The starting design was a 126-residue nanobody modelled against a fimbrial protein from Enterobacterales, sitting on a patch of target loops and adjoining strands. All structures and effects described here came from computation and interface scoring, not from experiment.

Target sequence: MYLSLNITVPQTCSINAGQTVIVDFGNISTGAFKTAGARAQNINPKESTLSVTCDNIASGTNLNMRLQANNVAGNIVISDNSDVGFIVTDSSDKELTPNSLSSFIPFSLDGNTRANARIRVYPASVTGIRPDEGPVTSQAYLRIDFP

Starting nanobody: QVQLVESGGGLVQAGGSLRLSCAVSGRTDSIKALGWFRQAPGKEREFVATISRNGAFTLYADSVKGRFTISRDTAKNMVFLQMNSLKIEDTALYYCAVLISKRGVNFQDESSYAYWGQGTQVTVSS

Predicted complex (target, then binder):
Amino acid sequence: MYLSLNITVPQTCSINAGQTVIVDFGNISTGAFKTAGARAQNINPKESTLSVTCDNIASGTNLNMRLQANNVAGNIVISDNSDVGFIVTDSSDKELTPNSLSSFIPFSLDGNTRANARIRVYPASVTGIRPDEGPVTSQAYLRIDFP
Amino acid sequence: QVQLVESGGGLVQAGGSLRLSCAVSGRTDSIKALGWFRQAPGKEREFVATISRNGAFTLYADSVKGRFTISRDTAKNMVFLQMNSLKIEDTALYYCAVLISKRGVNFQDESSYAYWGQGTQVTVSS
């Protein structure tokens, strides 16, 4: 099962390693999805680092990363299996609320106008119903912009 | 096949309450979720609330959150919508719908729901 993240940045910035990040959990027991709204039981998060480079912007400039998704329930990005989704957090496990202007990961450009932004991703149960076996995929968007 | 019959609509003053009911019959073993949608005159049909078959998952439109409560009685194959603090903008034809598919589903999207009732009218007066 995996989450596909499409990344957008300001016009003066670029993502060094490509615009799509795949967060792949491989095979997960369907028994991990027991409680509606909860992270999958006994499943470690996957961490991703996004490398950003900007031009014509001062070092130390602040940026915000926000989560966007079309199919959500609370903090869960719902997958193509309606019983399963993903929760995205910062590196301190603070959950992002999708499509919220007030829920973001702040970070700053260094002296070379570069930055690394980090997220964690957890599989989650949407309904608390044990999902059917089979592939699970979802899409979300990470939007990086100025405050 | 699944049949849905709504009831409980009517005329109510702003600030009042109504409880809608939906009786579900037919082949109910594949139902994954049950929801309420509404359509005001001249507007598109919009999502109101949904509840999973096990009752553990609920989702509400922002416009009704805190005022409406969806619930179900699994033994009687019933779903309910308790509507409190009704506003004039809640005036609409309210539809019950069932979601069968486990795949490619958005609980807030009417296209995800396979079977629909005929609707029950709710009219909120000043």

Residues are numbered sequentially along each chain, not by an antibody scheme. In the binder's CDR2, Ser52, Arg53 and Asn54 lay against target Thr127 and Ile129, while Phe57 and Leu59 met target Ala73. CDR3 residues Lys102 to Phe107 ran past target Asp80 to Ser82 and on to Asn70, Asn71 and Ile78, often hydrogen bonding through the backbone. Binder Lys32, Lys102 and Arg103 formed salt bridges with target Asp83, Asp132 and Asp80, respectively.

The first variant combined p.Ser52Thr, p.Arg53Gln, p.Arg103Ile and p.Gly104Asn. Ser52 had touched target Thr127, and Arg53 target Ile129. Arg103 had engaged target Asp80, Asn81 and Pro135, and Gly104 had shared a backbone hydrogen bond with that aspartate. The variant scored above the start and was carried forward. Thr52 and Asn104 preserved the old contacts, but Gln53 had no steady partner, Ile103 only grazed target Asp80, and Asn54 lost its hydrogen bond to target Thr127. These contacts did not explain the gain.

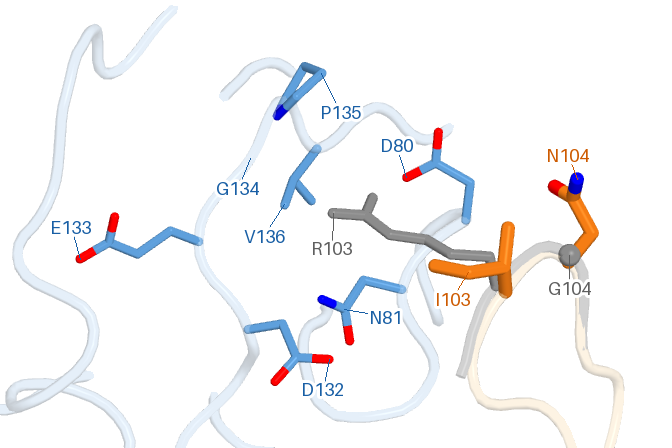
Substitutions p.Arg103Ile and p.Gly104Asn near target Asp80, Asn81 and Pro135, with old side chains gray, new ones orange and target residues blue. In every panel, a dashed line is a polar contact in that particular model; the description keeps to bonds found in a majority of the models.

Next came p.Ala56His, p.Phe57Tyr and p.Lys102His. Ala56 had brushed target Ala36 and Thr127, and Phe57 had rested on target Ala73, Val126 and Thr127. Lys102 had bonded through its backbone to target Ser82 and by now paired with target Asp83. This combination ranked far lower than the best design so far and was dropped. It could not be placed reliably. A shorter, mostly neutral histidine would probably forfeit the salt bridge, though any of the substitutions could have contributed.

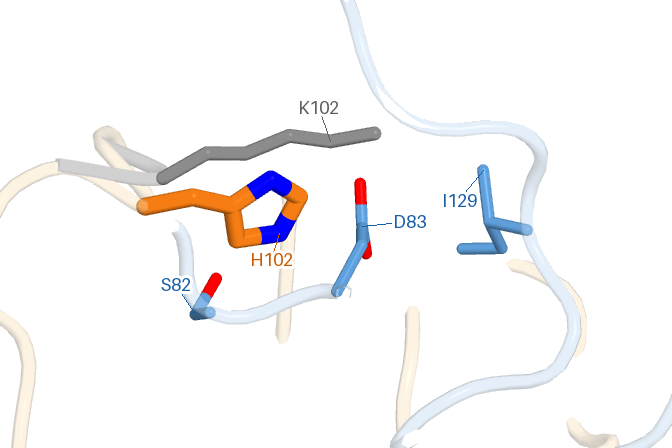
Substitution p.Lys102His, laid onto the earlier pose beside target Ser82, Asp83 and Ile129.

The single substitution p.Ile103Arg returned arginine to CDR3, where isoleucine had scarcely reached target Asp80. It was predicted to bind more tightly and became the best design so far. Arg103 regained the salt bridge to target Asp80, contact with Asn81 and a hydrogen bond to the Pro135 backbone. A long, positive side chain apparently suited this acidic, polar loop better than a branched hydrocarbon.

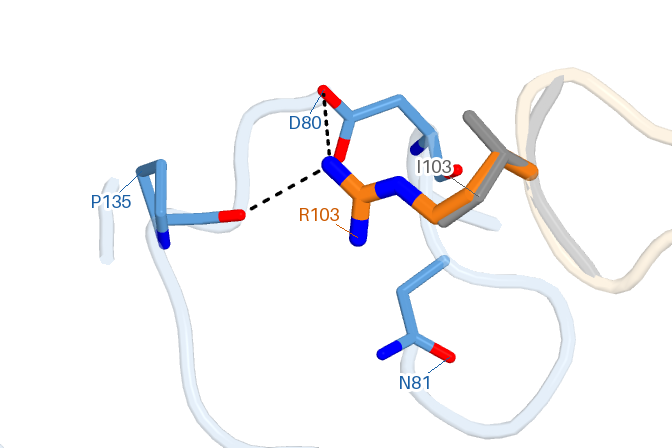
Substitution p.Ile103Arg with target Asp80, Asn81 and Pro135.

On that background, p.Asn54Phe and p.Phe57Tyr in CDR2 joined p.Asn104Asp and p.Phe107Ile in CDR3. Asn54 had leaned on target Ile129, and Phe57 on target Ala73, Val126 and Thr127. Asn104 had bonded to the target Asp80 backbone, and Phe107 had covered target Ile78 and Ser82. The result was far inferior by the score and was discarded. No dependable pose emerged, so repulsion between the new aspartate and target Asp80, or lost aromatic packing at 107, remained conjecture.

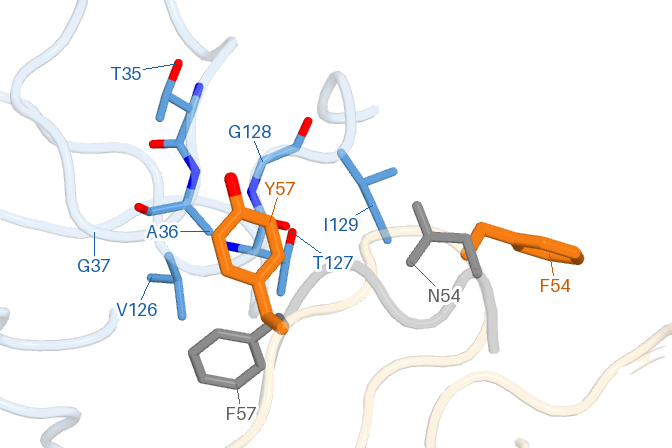
Substitutions p.Phe57Tyr and p.Asn54Phe, laid onto the earlier pose near target Ala36, Val126, Thr127 and Ile129.

Another variant carried p.Ala56Asn, p.Leu59Gln, p.Lys102Gln and p.Arg103Lys. Ala56 had skimmed target Ala36 and Thr127, Leu59 had touched target Ala73, and Lys102 and Arg103 had paired with target Asp83 and Asp80. It scored far below the best design so far and was not kept. Asn56 stayed peripheral, Gln59 bonded to the target Val72 backbone, and Gln102 kept its bonds to target Ser82 while adding one to Asp132. However, neither salt bridge survived, and binder Asn106 and Gln108 lost hydrogen bonds to target Asn70 and Val72. Lys103 hardly reached target Asp80, hinting that positive charge alone might not replace arginine's broad guanidinium group.

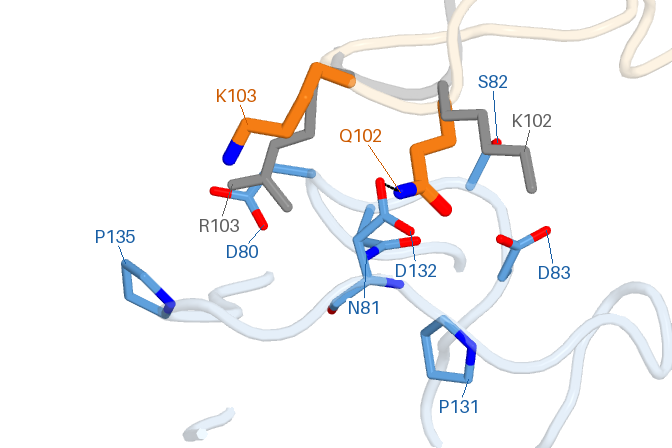
Substitutions p.Lys102Gln and p.Arg103Lys with target Asp80, Ser82, Asp83 and Asp132.

The set p.Phe57Ile, p.Leu59Ala and p.Arg103Tyr altered the CDR2 residues over target Ala73 and the arginine paired with target Asp80. It was expected to reduce affinity greatly and was set aside. The binder shifted: Ile57 met target Ala73, Ile76 and Val126, Ala59 met target Val72, and Tyr103 hydrogen bonded to target Asp132. Thr52 and Asn54 left target Thr127 and Ile129. Smaller hydrophobic groups and a missing salt bridge may together have let the loops slide.

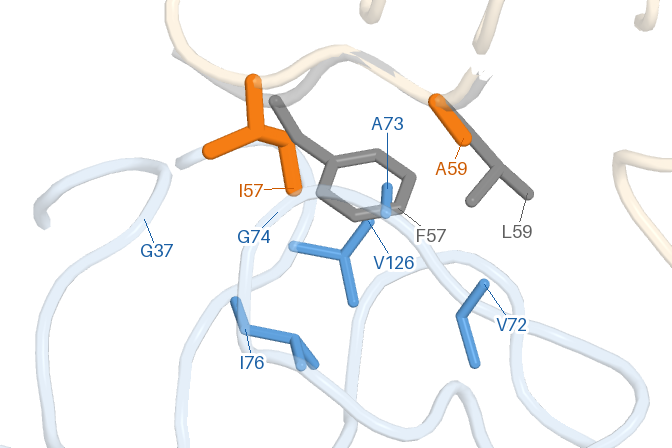
Substitutions p.Phe57Ile and p.Leu59Ala near target Val72, Ala73, Ile76 and Val126, with the old binder laid onto the new pose.

With p.Phe107Val, only the CDR3 ring lying on target Ile78 and Ser82 changed. The variant ranked far lower, so phenylalanine stayed. No trustworthy placement was found. Valine is hydrophobic but much shorter, and it probably could not span the surface that the ring had covered.

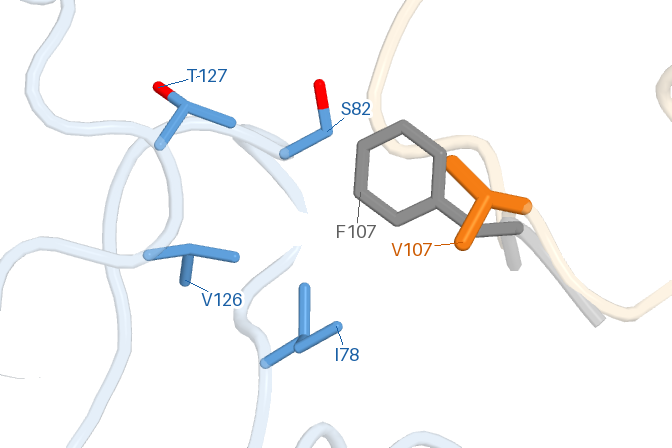
Substitution p.Phe107Val, laid onto the earlier pose by target Ile78, Ser82 and Val126.

The following variant brought together p.Leu34Met, p.Thr52Ser and p.Leu99Ala. Thr52 had rested on target Thr127, whereas Leu34 in CDR1 and Leu99 in CDR3 had made no consistent target contact. Superior by the score, it became the best design so far. Met34 and Ala99 likewise lacked steady partners, and Ser52 still touched target Thr127. Nearby, Gln53 settled on target Ile129 and Asn54 recovered its bond to the target Thr127 backbone. The smaller serine may have let CDR2 seat more closely, or the other substitutions may have adjusted the loops from within, but their effects were not separated.

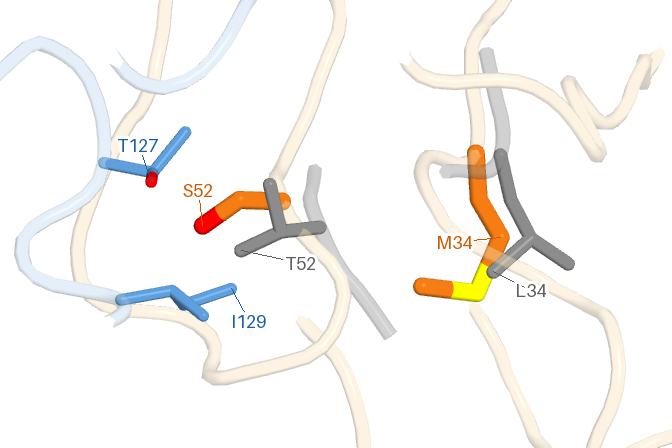
Substitutions p.Thr52Ser and p.Leu34Met, shown with target Thr127 and Ile129.

CDR2 of this new design then received p.Ser52Ala, p.Asn54His, p.Phe57Tyr and p.Leu59Asn. The old residues had together covered target Ala73, Val126, Thr127 and Ile129. Much weaker binding was predicted, and none of the changes was retained. Ala52 and Asn59 made only glancing contacts, His54 touched target Ile129 without asparagine's hydrogen bond, and Tyr57 exchanged target Thr127 for Ile78. Binder Gln53, Val105 and Phe107 also lost packing, suggesting that the disturbance spread from CDR2 into CDR3.

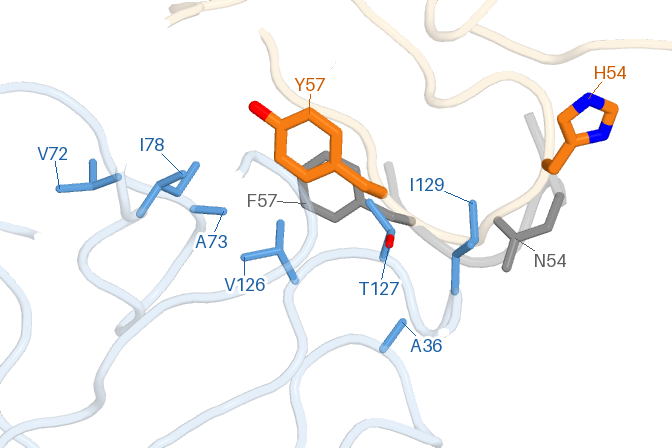
Substitutions p.Phe57Tyr and p.Asn54His among target Ala73, Ile78, Val126, Thr127 and Ile129.

The next combination was p.Leu59Tyr, p.Ser101Gly, p.Lys102Arg and p.Arg103His. Leu59 had contacted target Ala73, Ser101 had brushed target Ser82, and the basic pair had bridged to target Asp83 and Asp80. It scored far below the best design so far and was abandoned. Its pose was uncertain. Histidine probably paired poorly with target Asp80, while glycine might have loosened the loop.

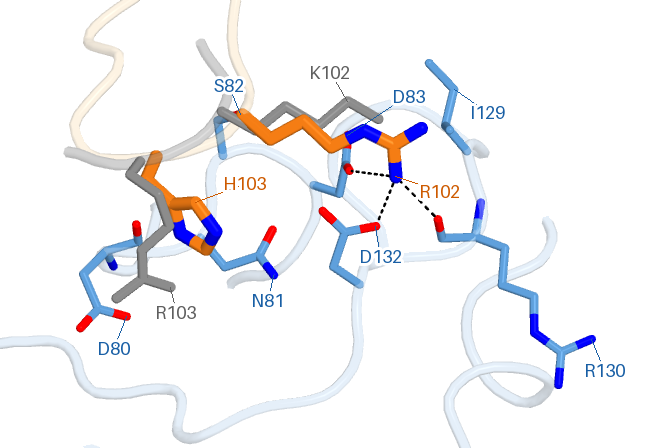
Substitutions p.Lys102Arg and p.Arg103His near target Asp80, Ser82, Asp83 and Asp132.

Tyrosines were introduced through p.Leu59Tyr, p.Asn104Tyr and p.Gln108Tyr. Leu59 had lain on target Ala73, Asn104 had bonded to the target Asp80 backbone, and Gln108 had lightly touched target Val72. By the score this variant was far inferior, and it went no further. The added rings may have crowded the interface, but without a reliable pose there were no contacts to check.

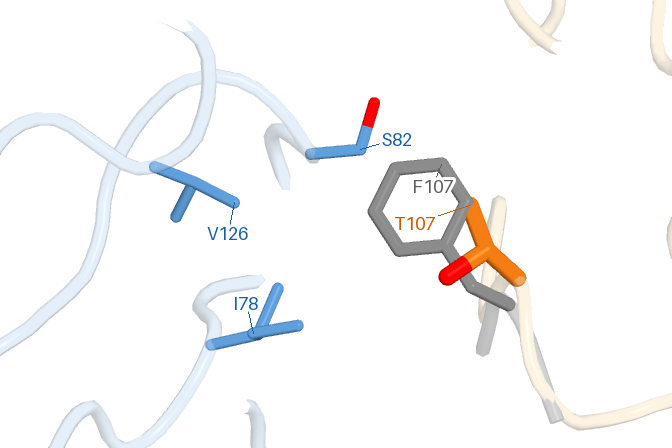
Substitution p.Phe107Thr, laid onto the earlier pose by target Ile78, Ser82 and Val126.



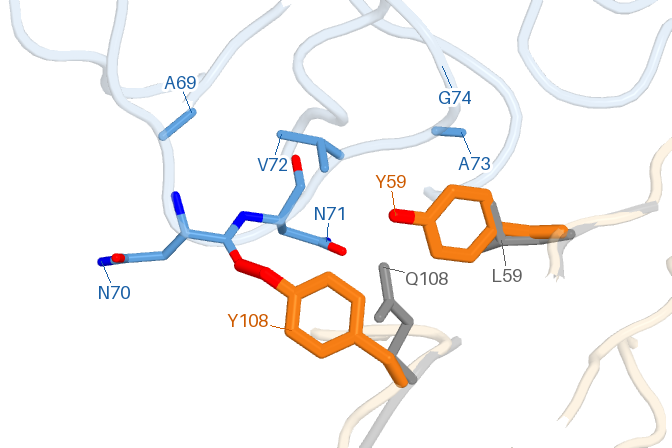
Substitutions p.Gln108Tyr and p.Leu59Tyr beside target Asn70, Asn71, Val72 and Ala73.

Just before that tyrosine variant, p.Phe107Thr had been tried alone, replacing the ring on target Ile78 and Ser82. It had ranked far lower and was rejected, with no convincing pose. Threonine resembles valine in shape, so the shared outcome pointed to a need for a large, probably aromatic, side chain.

A further variant held p.Gln53Trp, p.Ser101Pro, p.Asn104Gly and p.Asn106Arg. Gln53 had touched target Ile129, Ser101 had grazed target Ser82, and Asn104 and Asn106 had bonded to the backbones of target Asp80 and Asn70. A large loss of affinity was predicted, leaving the best design so far unchanged. Trp53 and Pro101 found no lasting contact, Gly104 kept its backbone bond, and Arg106 touched target Asn71 without bonding to Asn70. Lys102 lost its hydrogen bonds to target Ser82, perhaps because the neighbouring proline constrained the backbone.

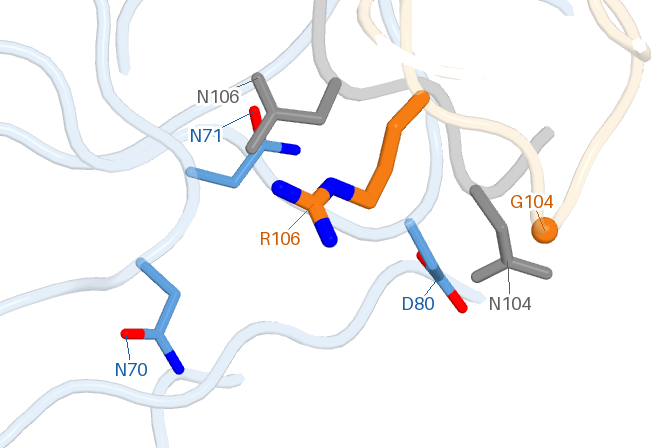
Substitutions p.Asn106Arg and p.Asn104Gly with target Asn70, Asn71 and Asp80.

The substitution p.Val105Ala shortened a CDR3 residue that had rested on target Ser82 and bonded through its backbone to target Asn71. This variant ranked far lower, and valine was retained. The hydrogen bond persisted but the packing vanished, and binder Leu59 and Phe107 lost target Ala73 and Ile78. Valine's branched side chain seemed to brace the surrounding interface.

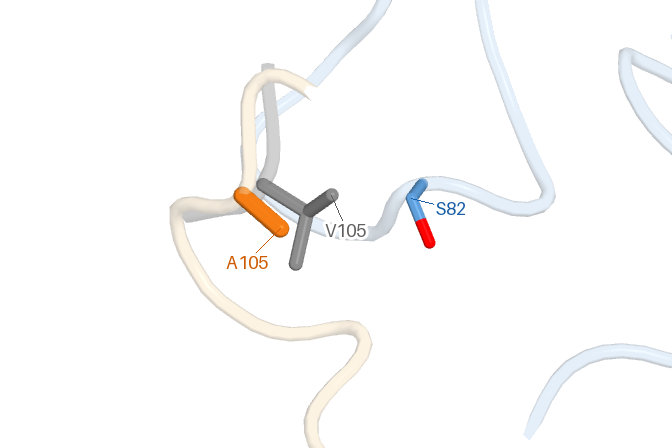
Substitution p.Val105Ala next to target Ser82.

Tried alone, p.Asn104Tyr replaced a residue whose backbone had bonded to that of target Asp80. It scored below the best design so far and was not adopted. Tyr104 kept the bond and added packing against the aspartate, so the contacts did not account for the decline.

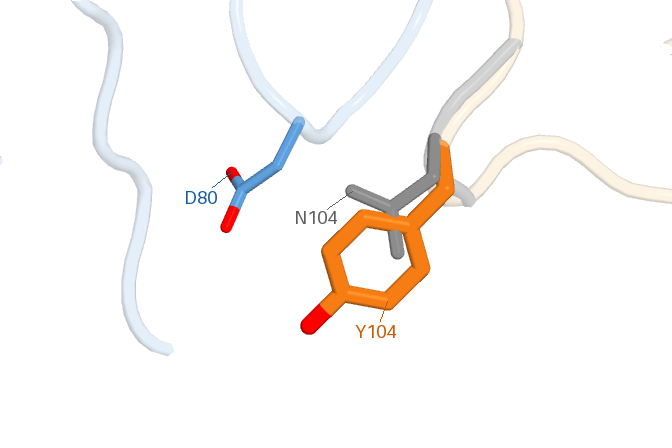
Substitution p.Asn104Tyr next to target Asp80.

On its own, p.Phe57Tyr added a hydroxyl to the CDR2 ring over target Ala73, Val126 and Thr127. It was predicted to bind much more weakly and was dropped. Tyr57 hydrogen bonded to the target Val72 backbone and traded Thr127 for Ile78, while binder Ser52, Leu59 and Val105 lost their packing. Accommodating the hydroxyl probably displaced the ring and its neighbours, which may also have burdened the earlier variants containing it.

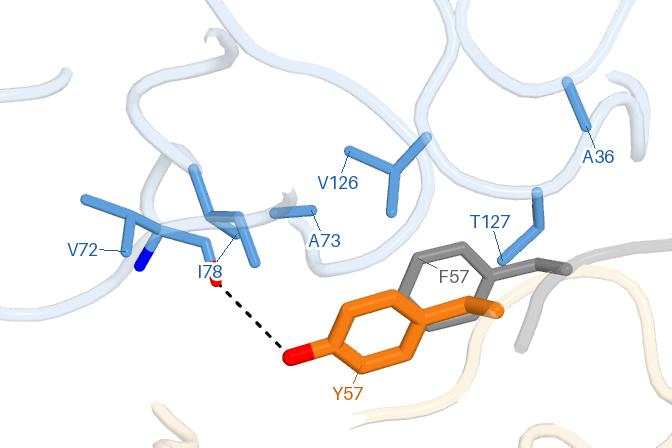
Substitution p.Phe57Tyr among target Val72, Ala73, Ile78, Val126 and Thr127.

The overall best design came from the eighth variant. It differed from the start by p.Leu34Met, p.Arg53Gln, p.Leu99Ala and p.Gly104Asn, ranked far higher, and had a confidently predicted interface. None of those substitutions was tested alone.

Final nanobody: QVQLVESGGGLVQAGGSLRLSCAVSGRTDSIKAMGWFRQAPGKEREFVATISQNGAFTLYADSVKGRFTISRDTAKNMVFLQMNSLKIEDTALYYCAVAISKRNVNFQDESSYAYWGQGTQVTVSS

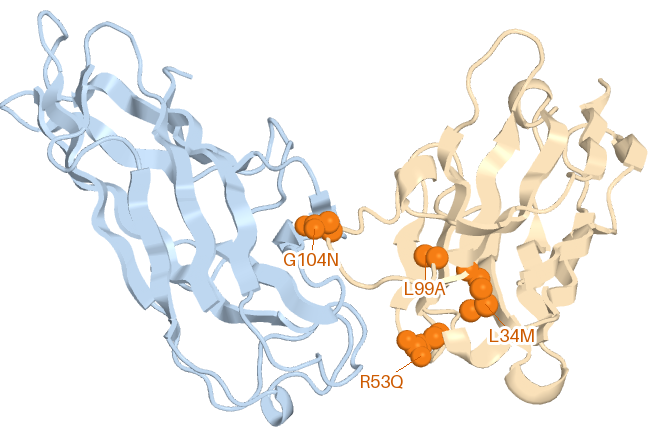
The whole final complex, with the target pale blue, the binder pale orange and side chains that differ from the start as orange spheres.

Against this target, the predictions favored phenylalanine at binder position 57, over target Ala73, Val126 and Thr127, and at 107, over target Ile78 and Ser82, supported by binder Val105 and probably Leu59. They favored Arg103 opposite target Asp80 and, on less direct evidence, Lys102 opposite target Asp83. The best design also kept small polar residues at 52, 54 and 106, and CDR3 backbone bonds to target Asn71, Asp80 and Ser82. The predictions argued against shrinking 105 or 107, removing the arginine at 103, or placing tyrosine at 57 or 104, even where doing so added a contact.